Researcher: The target is a bacterial tRNA-binding domain-containing protein, with this sequence: MGTVSFEEFSRIEMRVGKVESVEDHPGADKLYILRVNIGDRTIQTVAGLKPYMNREALKGRLVTVVVNLEPAMLRGVRSEGMILAAQEGERVVLLVPDGEIGAGARIR

The starting minibinder is: SKEEIIELFKEEAEYFKKLIEKFIPDEELKTRLNLRIDYSLYLILENIGSSDDDDDEEKMKKYYEQLEEFKEFMLEMFKEAKKEEQ

Modelled complex:
Amino acid sequence: MGTVSFEEFSRIEMRVGKVESVEDHPGADKLYILRVNIGDRTIQTVAGLKPYMNREALKGRLVTVVVNLEPAMLRGVRSEGMILAAQEGERVVLLVPDGEIGAGARIR
Amino acid sequence: SKEEIIELFKEEAEYFKKLIEKFIPDEELKTRLNLRIDYSLYLILENIGSSDDDDDEEKMKKYYEQLEEFKEFMLEMFKEAKKEEQ
């Protein structure tokens, strides 16, 4: 496991996002399709959160999102970003702002 | 088995990364293609990885269909990249 330079780390763009909708992925039974407001636009992301939390717990929630990934494709569904979560064994929890803040806020 | 198909996904991804390295000279394009493969593979493995139902014939059939779709995705992506380099 190597280190990363500050320049490498600085190229990752992260935003606070607000989850606007959550749907089951039609072709992948452990994945959700989420639409996430990142301030200036809404992006679509695919995430393996379904075994760990229900849709109602996600809708309207603030999340931390990497927004400049090269898009992935899974069974015809495009994913443009990654919602950050921490995992400890079978426990998965989202990384979220500690206080009140708006969708689109830059993460530094 | 589920472990066997996971290894097949990884092997196919590595195969296409080798093709990209050998035949795609543009470093920026090479990087973008590898990243698309990696993120797509990550999502595939997240979908497969948490279940203990290796004996489910319908799920295994679905996973092999996904493997073929993944190979086609990577092949088309590679073909498009080769056209752009010409």

Modeller: All structures and effects here come from computed comparisons of predicted interfaces, not from measurement.

Researcher: The first step is Leu35Ile/Tyr39Phe/Phe73Arg. In binder helix 2, Leu35 rests on target Glu70, while Tyr39 lies against target Leu69, Ala72, Ser79 and Met82 and hydrogen-bonds to Ser79 and the Gly81 backbone. Phe73, in helix 3, touches target Met73.

Modeller: Predicted affinity is lower, with no reliable placement on the target. Phe39 lacks the hydrogen-bonding hydroxyl and Arg73 puts charge beside a methionine, so either could contribute. The starting design remains our reference, the best so far.

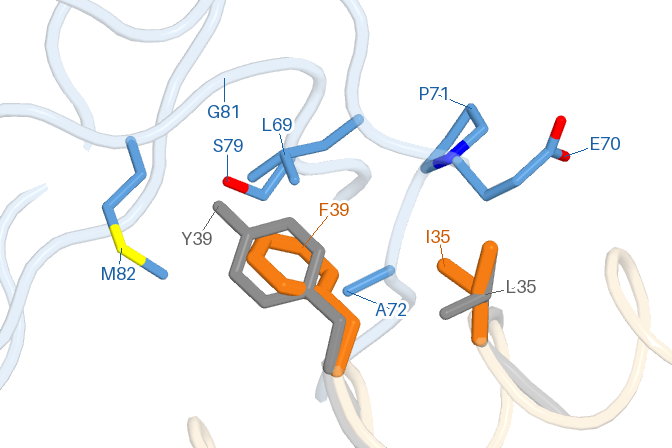
Tyr39Phe/Leu35Ile overlaid on the reference pose near target Glu70, Ser79 and Met82, with old side chains gray, new ones orange and target residues blue. Only one of the repeated predictions is pictured each time, with dashes for its possible hydrogen bonds; the discussion ignores those that don't recur across predictions.

Researcher: What about Glu46Tyr/Lys62Tyr? Glu46, in helix 2, hydrogen-bonds to the backbone of target Gly48. Lys62, in helix 3, only grazes target Asp29 and Arg75.

Modeller: Computed binding goes down, and the binder's position is uncertain. A bulky tyrosine may be unable to reproduce the glutamate's backbone bond, though the swaps aren't tested separately.

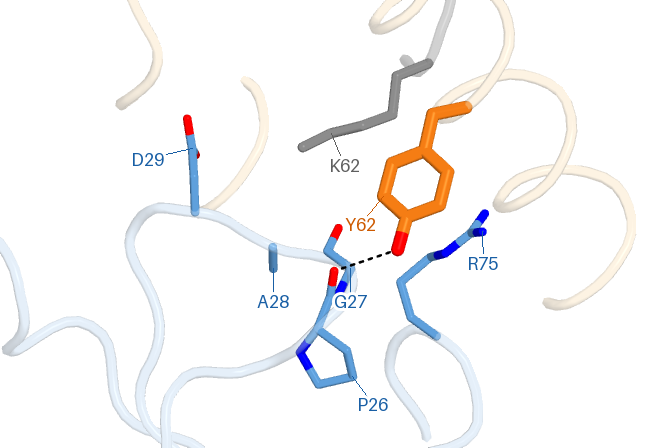
Lys62Tyr beside target Gly27, Ala28, Asp29 and Arg75.

Researcher: Next is Tyr39Ile/Ser51Thr/Lys59Gln/Glu69Asn. Besides Tyr39, this changes loop residue Ser51, which brushes target Lys30, and helix 3's Lys59 and Glu69, which form salt bridges with target Asp29 and Arg75 respectively.

Modeller: It comes out behind in the prediction, without a dependable pose. Neutral amides cannot form salt bridges and isoleucine has no polar group, so the loss may be cumulative.

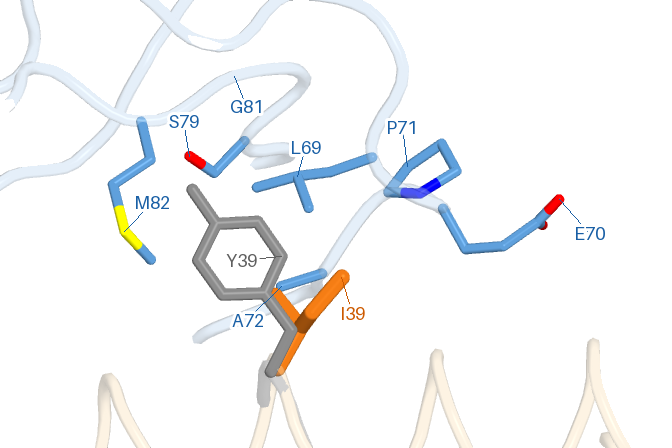
Tyr39Ile overlaid on the reference pose near target Leu69, Ala72, Ser79 and Met82.

Researcher: And Tyr39His/Asn47Asp/Asp53Lys? Tyr39 changes again. Asn47, in helix 2, nestles against target Ala28 and Leu31 and bonds to the backbone of Asp29 and Lys30. Loop residue Asp53 has no lasting contact.

Modeller: Predicted affinity is higher, and this becomes the reference. His39 still touches target Leu69, Ala72 and Ser79, but now hydrogen-bonds to the Glu70 backbone. Asp47 keeps the packing and side-chain bonds despite the nearby charge of target Asp29, and Lys53 makes no steady contact. Binder Lys59 also no longer sits close to the like-charged target Lys30. A carboxylate suits backbone NH groups, which may help, but no single swap can be credited.

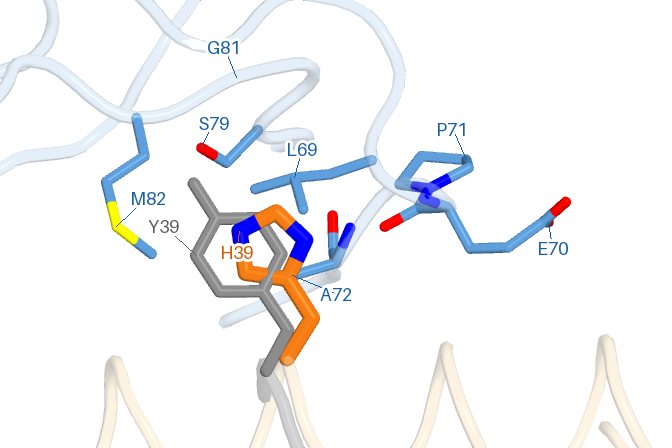
Tyr39His among target Leu69, Glu70, Ala72 and Ser79.

Researcher: How does Leu35Tyr/Ser40Ala/Asp47Pro fare? Leu35 leans on target Glu70, Ser40 in helix 2 bonds to the target's Met73 backbone, and Asp47 holds its Asp29–Lys30 loop.

Modeller: Computed binding goes down sharply, and no trustworthy complex emerges. Neither alanine nor proline can make those side-chain hydrogen bonds, and proline may also distort the helix.

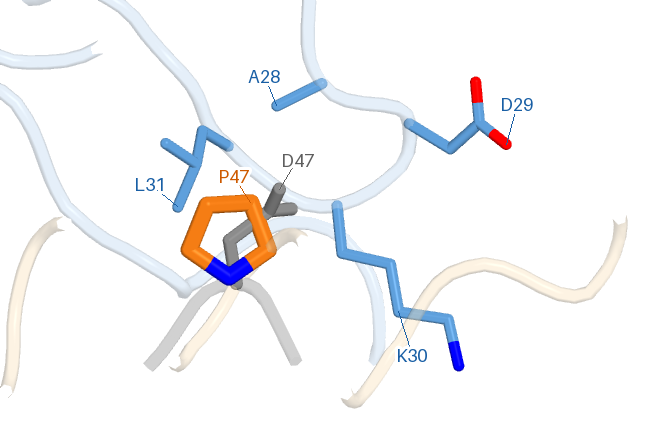
Asp47Pro beside target Ala28, Asp29, Lys30 and Leu31.

Researcher: Then His39Asn/Ser40Thr, where the old side chains bond to the backbone of target Glu70 and Met73 respectively?

Modeller: The pair is predicted to be harmless but brings no gain, so the reference stays. Both hydrogen bonds survive, although Asn39 lacks the ring's packing and binder Tyr42 loses touch with target Met82. This suggests the backbone bonds matter more here than that packing.

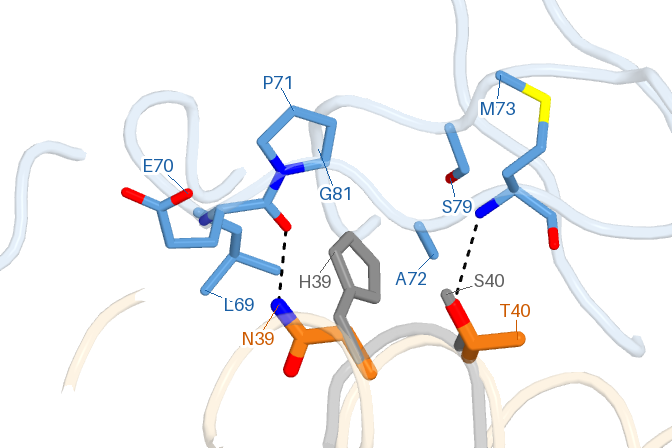
His39Asn/Ser40Thr near target Glu70, Ala72 and Met73.

Researcher: Consider His39Gln/Lys62Arg/Glu65Pro. His39 bonds to target Glu70, while Lys62 and Glu65 in helix 3 just skim target Arg75.

Modeller: This is predicted to be very harmful, leaving the docking unresolved. Proline within helix 3 is a plausible cause, since it interrupts the helix's own hydrogen bonds. That makes it hard to judge Gln39 or Arg62.

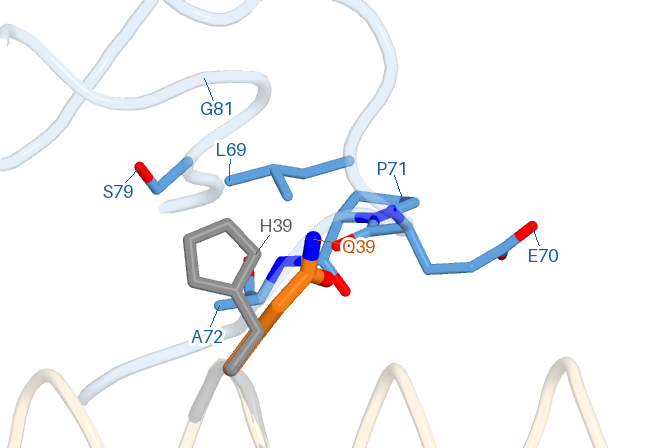
His39Gln overlaid on the reference pose near target Leu69, Glu70 and Ser79.

Researcher: What happens with Tyr42Leu/Ile44Pro/Glu46Lys/Ser51Thr? Along helix 2, Tyr42 touches target Met82, Ile44 touches target Leu74, and Glu46 bonds to target Gly48. Ser51 has no regular partner.

Modeller: Predicted affinity is much lower, and the binder finds no clear seat. Proline probably disturbs the main binding helix, while reversing the charge at 46 may add to the damage.

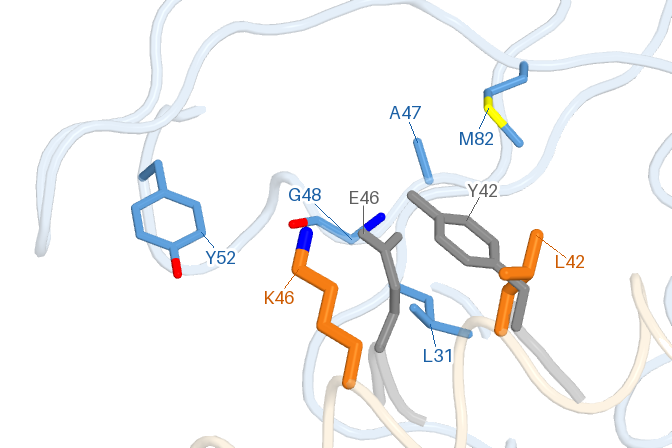
Glu46Lys/Tyr42Leu overlaid on the reference pose near target Gly48 and Met82.

Researcher: Now Glu46Asp/Gln66His/Glu69Gln. Glu46 reaches the target's Gly48 backbone. From helix 3, Gln66 lies against target Arg75 and Glu69 pairs with its charge.

Modeller: It comes out far behind in the prediction, with no credible pose. The swaps look mild, but aspartate has a shorter reach, and glutamine removes the countercharge for that arginine. Either might matter.

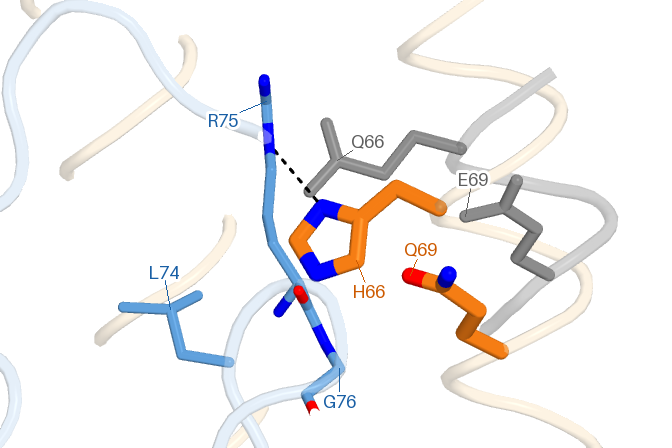
Gln66His/Glu69Gln beside target Leu74, Arg75 and Gly76.

Researcher: And His39Ala/Ile44Phe/Asp47Gln/Glu69Leu? The old residues engage the target at Glu70, Leu74, the Asp29–Lys30 loop and Arg75, in that order.

Modeller: Computed binding goes down steeply, and the arrangement is uncertain. Ala39 and Leu69 cannot supply the earlier polar interactions, and the larger Phe44 and Gln47 may fit poorly.

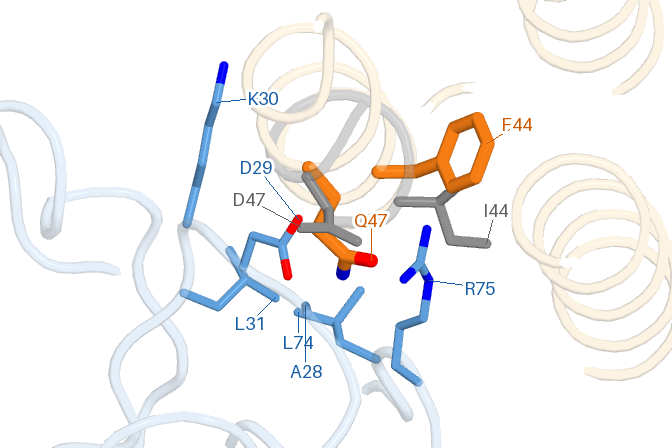
Asp47Gln/Ile44Phe near target Asp29, Lys30, Leu31 and Leu74.

Researcher: What of Arg36Glu/Glu46Asn? Arg36, in helix 2, lies against target Glu70 in a salt bridge, and Glu46 has its bond to target Gly48.

Modeller: The combination is predicted to be strongly harmful, and the binder cannot be placed reliably. Glu36 would face another negative charge, while the shorter Asn46 may miss its partner.

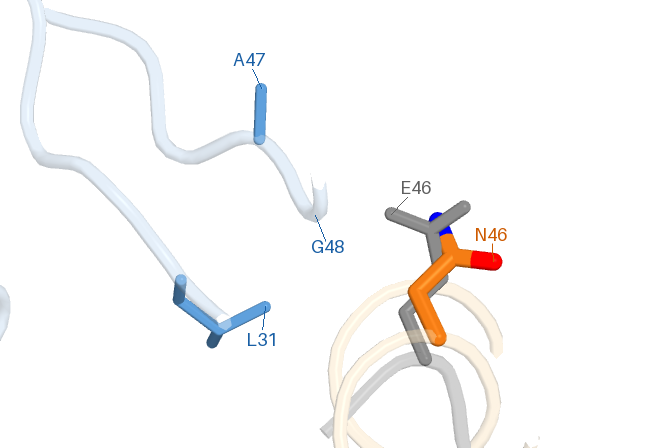
Glu46Asn near target Leu31, Ala47 and Gly48.

Researcher: Next comes Glu69Arg/Phe73Arg, at the helix 3 residues that meet target Arg75 and Met73 respectively.

Modeller: Predicted affinity is far lower, with no settled pose. Arg69 probably repels the target's arginine, and Arg73 takes an aromatic face away from the methionine.

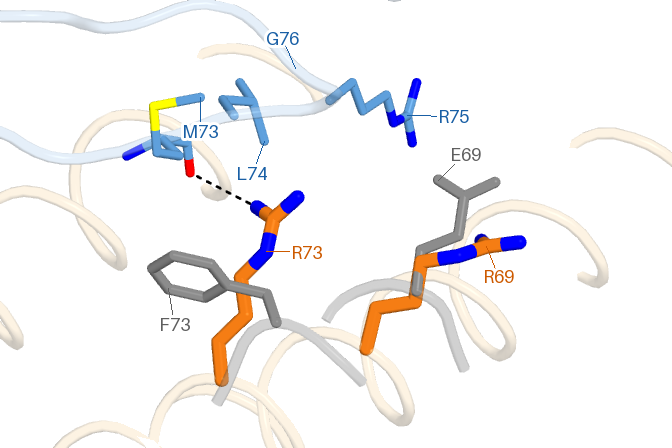
Phe73Arg/Glu69Arg beside target Met73, Leu74 and Arg75.

Researcher: How about Arg32Lys/Glu46Leu/Asp47Tyr? Arg32, in helix 2, touches target Glu70 and pairs with its charge. Glu46 and Asp47 bond to the target's backbone.

Modeller: This comes out well behind in the prediction, and its placement is doubtful. Lys32 keeps the positive charge, so likelier causes are the nonpolar Leu46 and a tyrosine ring where a small carboxylate fitted.

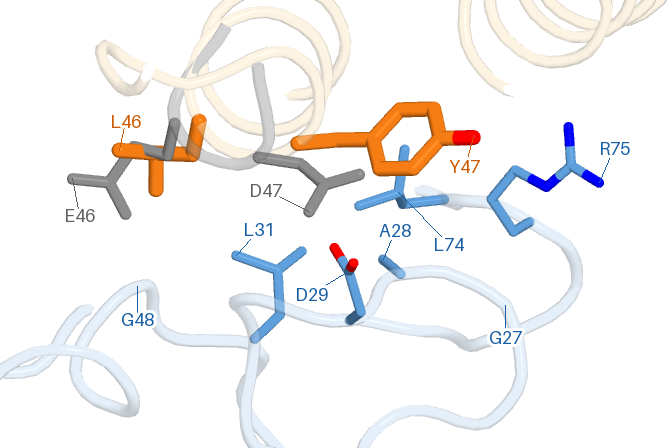
Asp47Tyr/Glu46Leu near target Ala28, Asp29, Leu31 and Gly48.

Researcher: And Tyr42Val/Lys59Arg? Tyr42 rests on target Met82, and Lys59 forms a salt bridge with target Asp29.

Modeller: Computed binding goes down. Arg59 keeps the bridge and binder Ser40 gains contact with target Ala72, but Val42 no longer holds a target contact. Valine may be too short, although step six lost the Met82 contact at no net cost, so that explanation is incomplete.

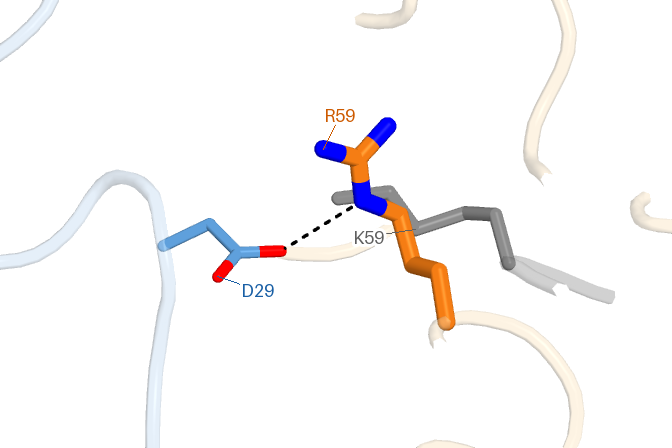
Lys59Arg beside target Asp29.

Researcher: What does Gln66Met/Phe73Trp do? In helix 3, Gln66 lies against target Arg75 and Phe73 against target Met73.

Modeller: Predicted affinity is much higher, making this the new reference. Both positions keep their partners. Methionine may suit the arginine's hydrocarbon stem, and tryptophan offers the target's methionine a broader ring, though their effects can't be separated. Elsewhere, binder Arg36 trades its Glu70 salt bridge for packing and a backbone bond at target Pro71, near the like-charged Arg78. Binder Glu46 loses its Gly48 bond, so that bond is apparently not indispensable.

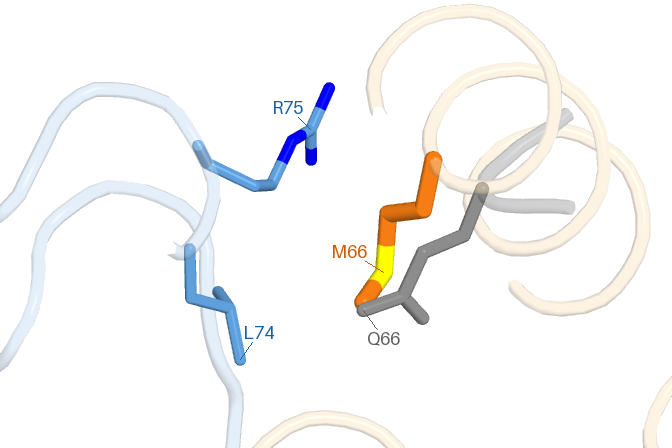
Gln66Met beside target Leu74 and Arg75.

Researcher: Then Arg32Lys/Leu35Gly/Ser40Thr/Lys62Phe? Arg32 and Leu35 touch target Glu70, Ser40 touches target Ala72 and bonds to the Met73 backbone, and Lys62 now forms a salt bridge with target Asp29.

Modeller: The set is predicted to be helpful and is carried forward. Lys32 and Thr40 preserve their contacts, while Gly35 hardly reaches Glu70. Phe62 gives up the bridge to lie against target Gly27, Ala28 and Arg75. Binder His39 adds contact with target Pro71, Leu43 with Ala72, and Glu46 regains its bond, while Arg36 loses its Pro71 backbone bond. The added packing may explain the gain, but Phe62 isn't isolated, and the similar Tyr62 was in a losing pair at step two.

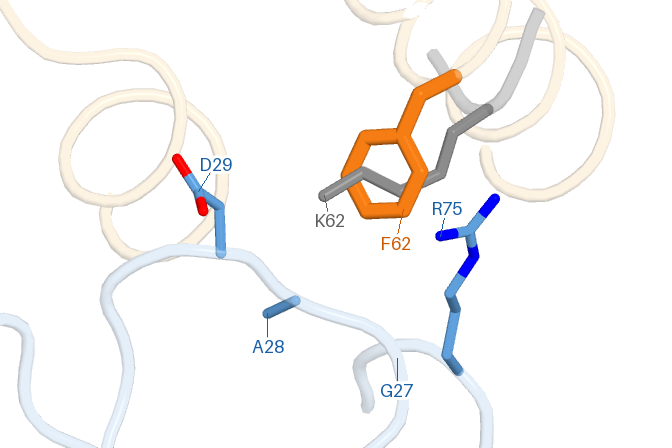
Lys62Phe among target Gly27, Ala28, Asp29 and Arg75.

Researcher: Which design is best overall?

Modeller: That one, combining steps four, fifteen and sixteen. Its interface is confidently modelled, and its predicted affinity is far higher than at the start. Its sequence is: SKEEIIELFKEEAEYFKKLIEKFIPDEELKTKLNGRIDHTLYLILEDIGSSDKDDDEEKMKFYYEMLEEFKEWMLEMFKEAKKEEQ

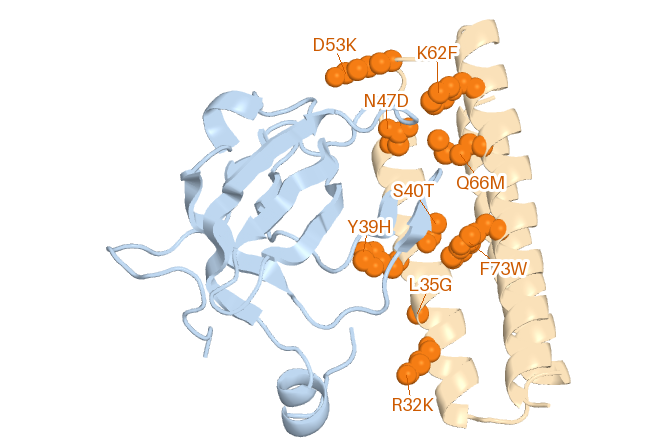
The final complex, with the target pale blue, the binder pale orange and side chains that differ from the start as orange spheres.

Researcher: So what does this target want from a binder?

Modeller: The predictions favor a helix 2 that hydrogen-bonds to the target's exposed backbone: histidine or asparagine at 39 for Glu70, serine or threonine at 40 for Met73, glutamate at 46 for Gly48, and aspartate or asparagine at 47 for Asp29 and Lys30. Between these, binder Tyr42, Leu43 and Ile44 cover target Met82, Val46 and Leu74.

On helix 3, they favor nonpolar bulk, with Phe62 and Met66 against target Arg75 and Trp73 against target Met73. Alongside go a positive residue at 59 for target Asp29 and glutamate at 69 for target Arg75.

They disfavor prolines in these helices, reversed charge at 36 or 69, arginine at 73, and replacing Glu46 or Glu69. Since every swap comes with others, these preferences are inferred from combinations.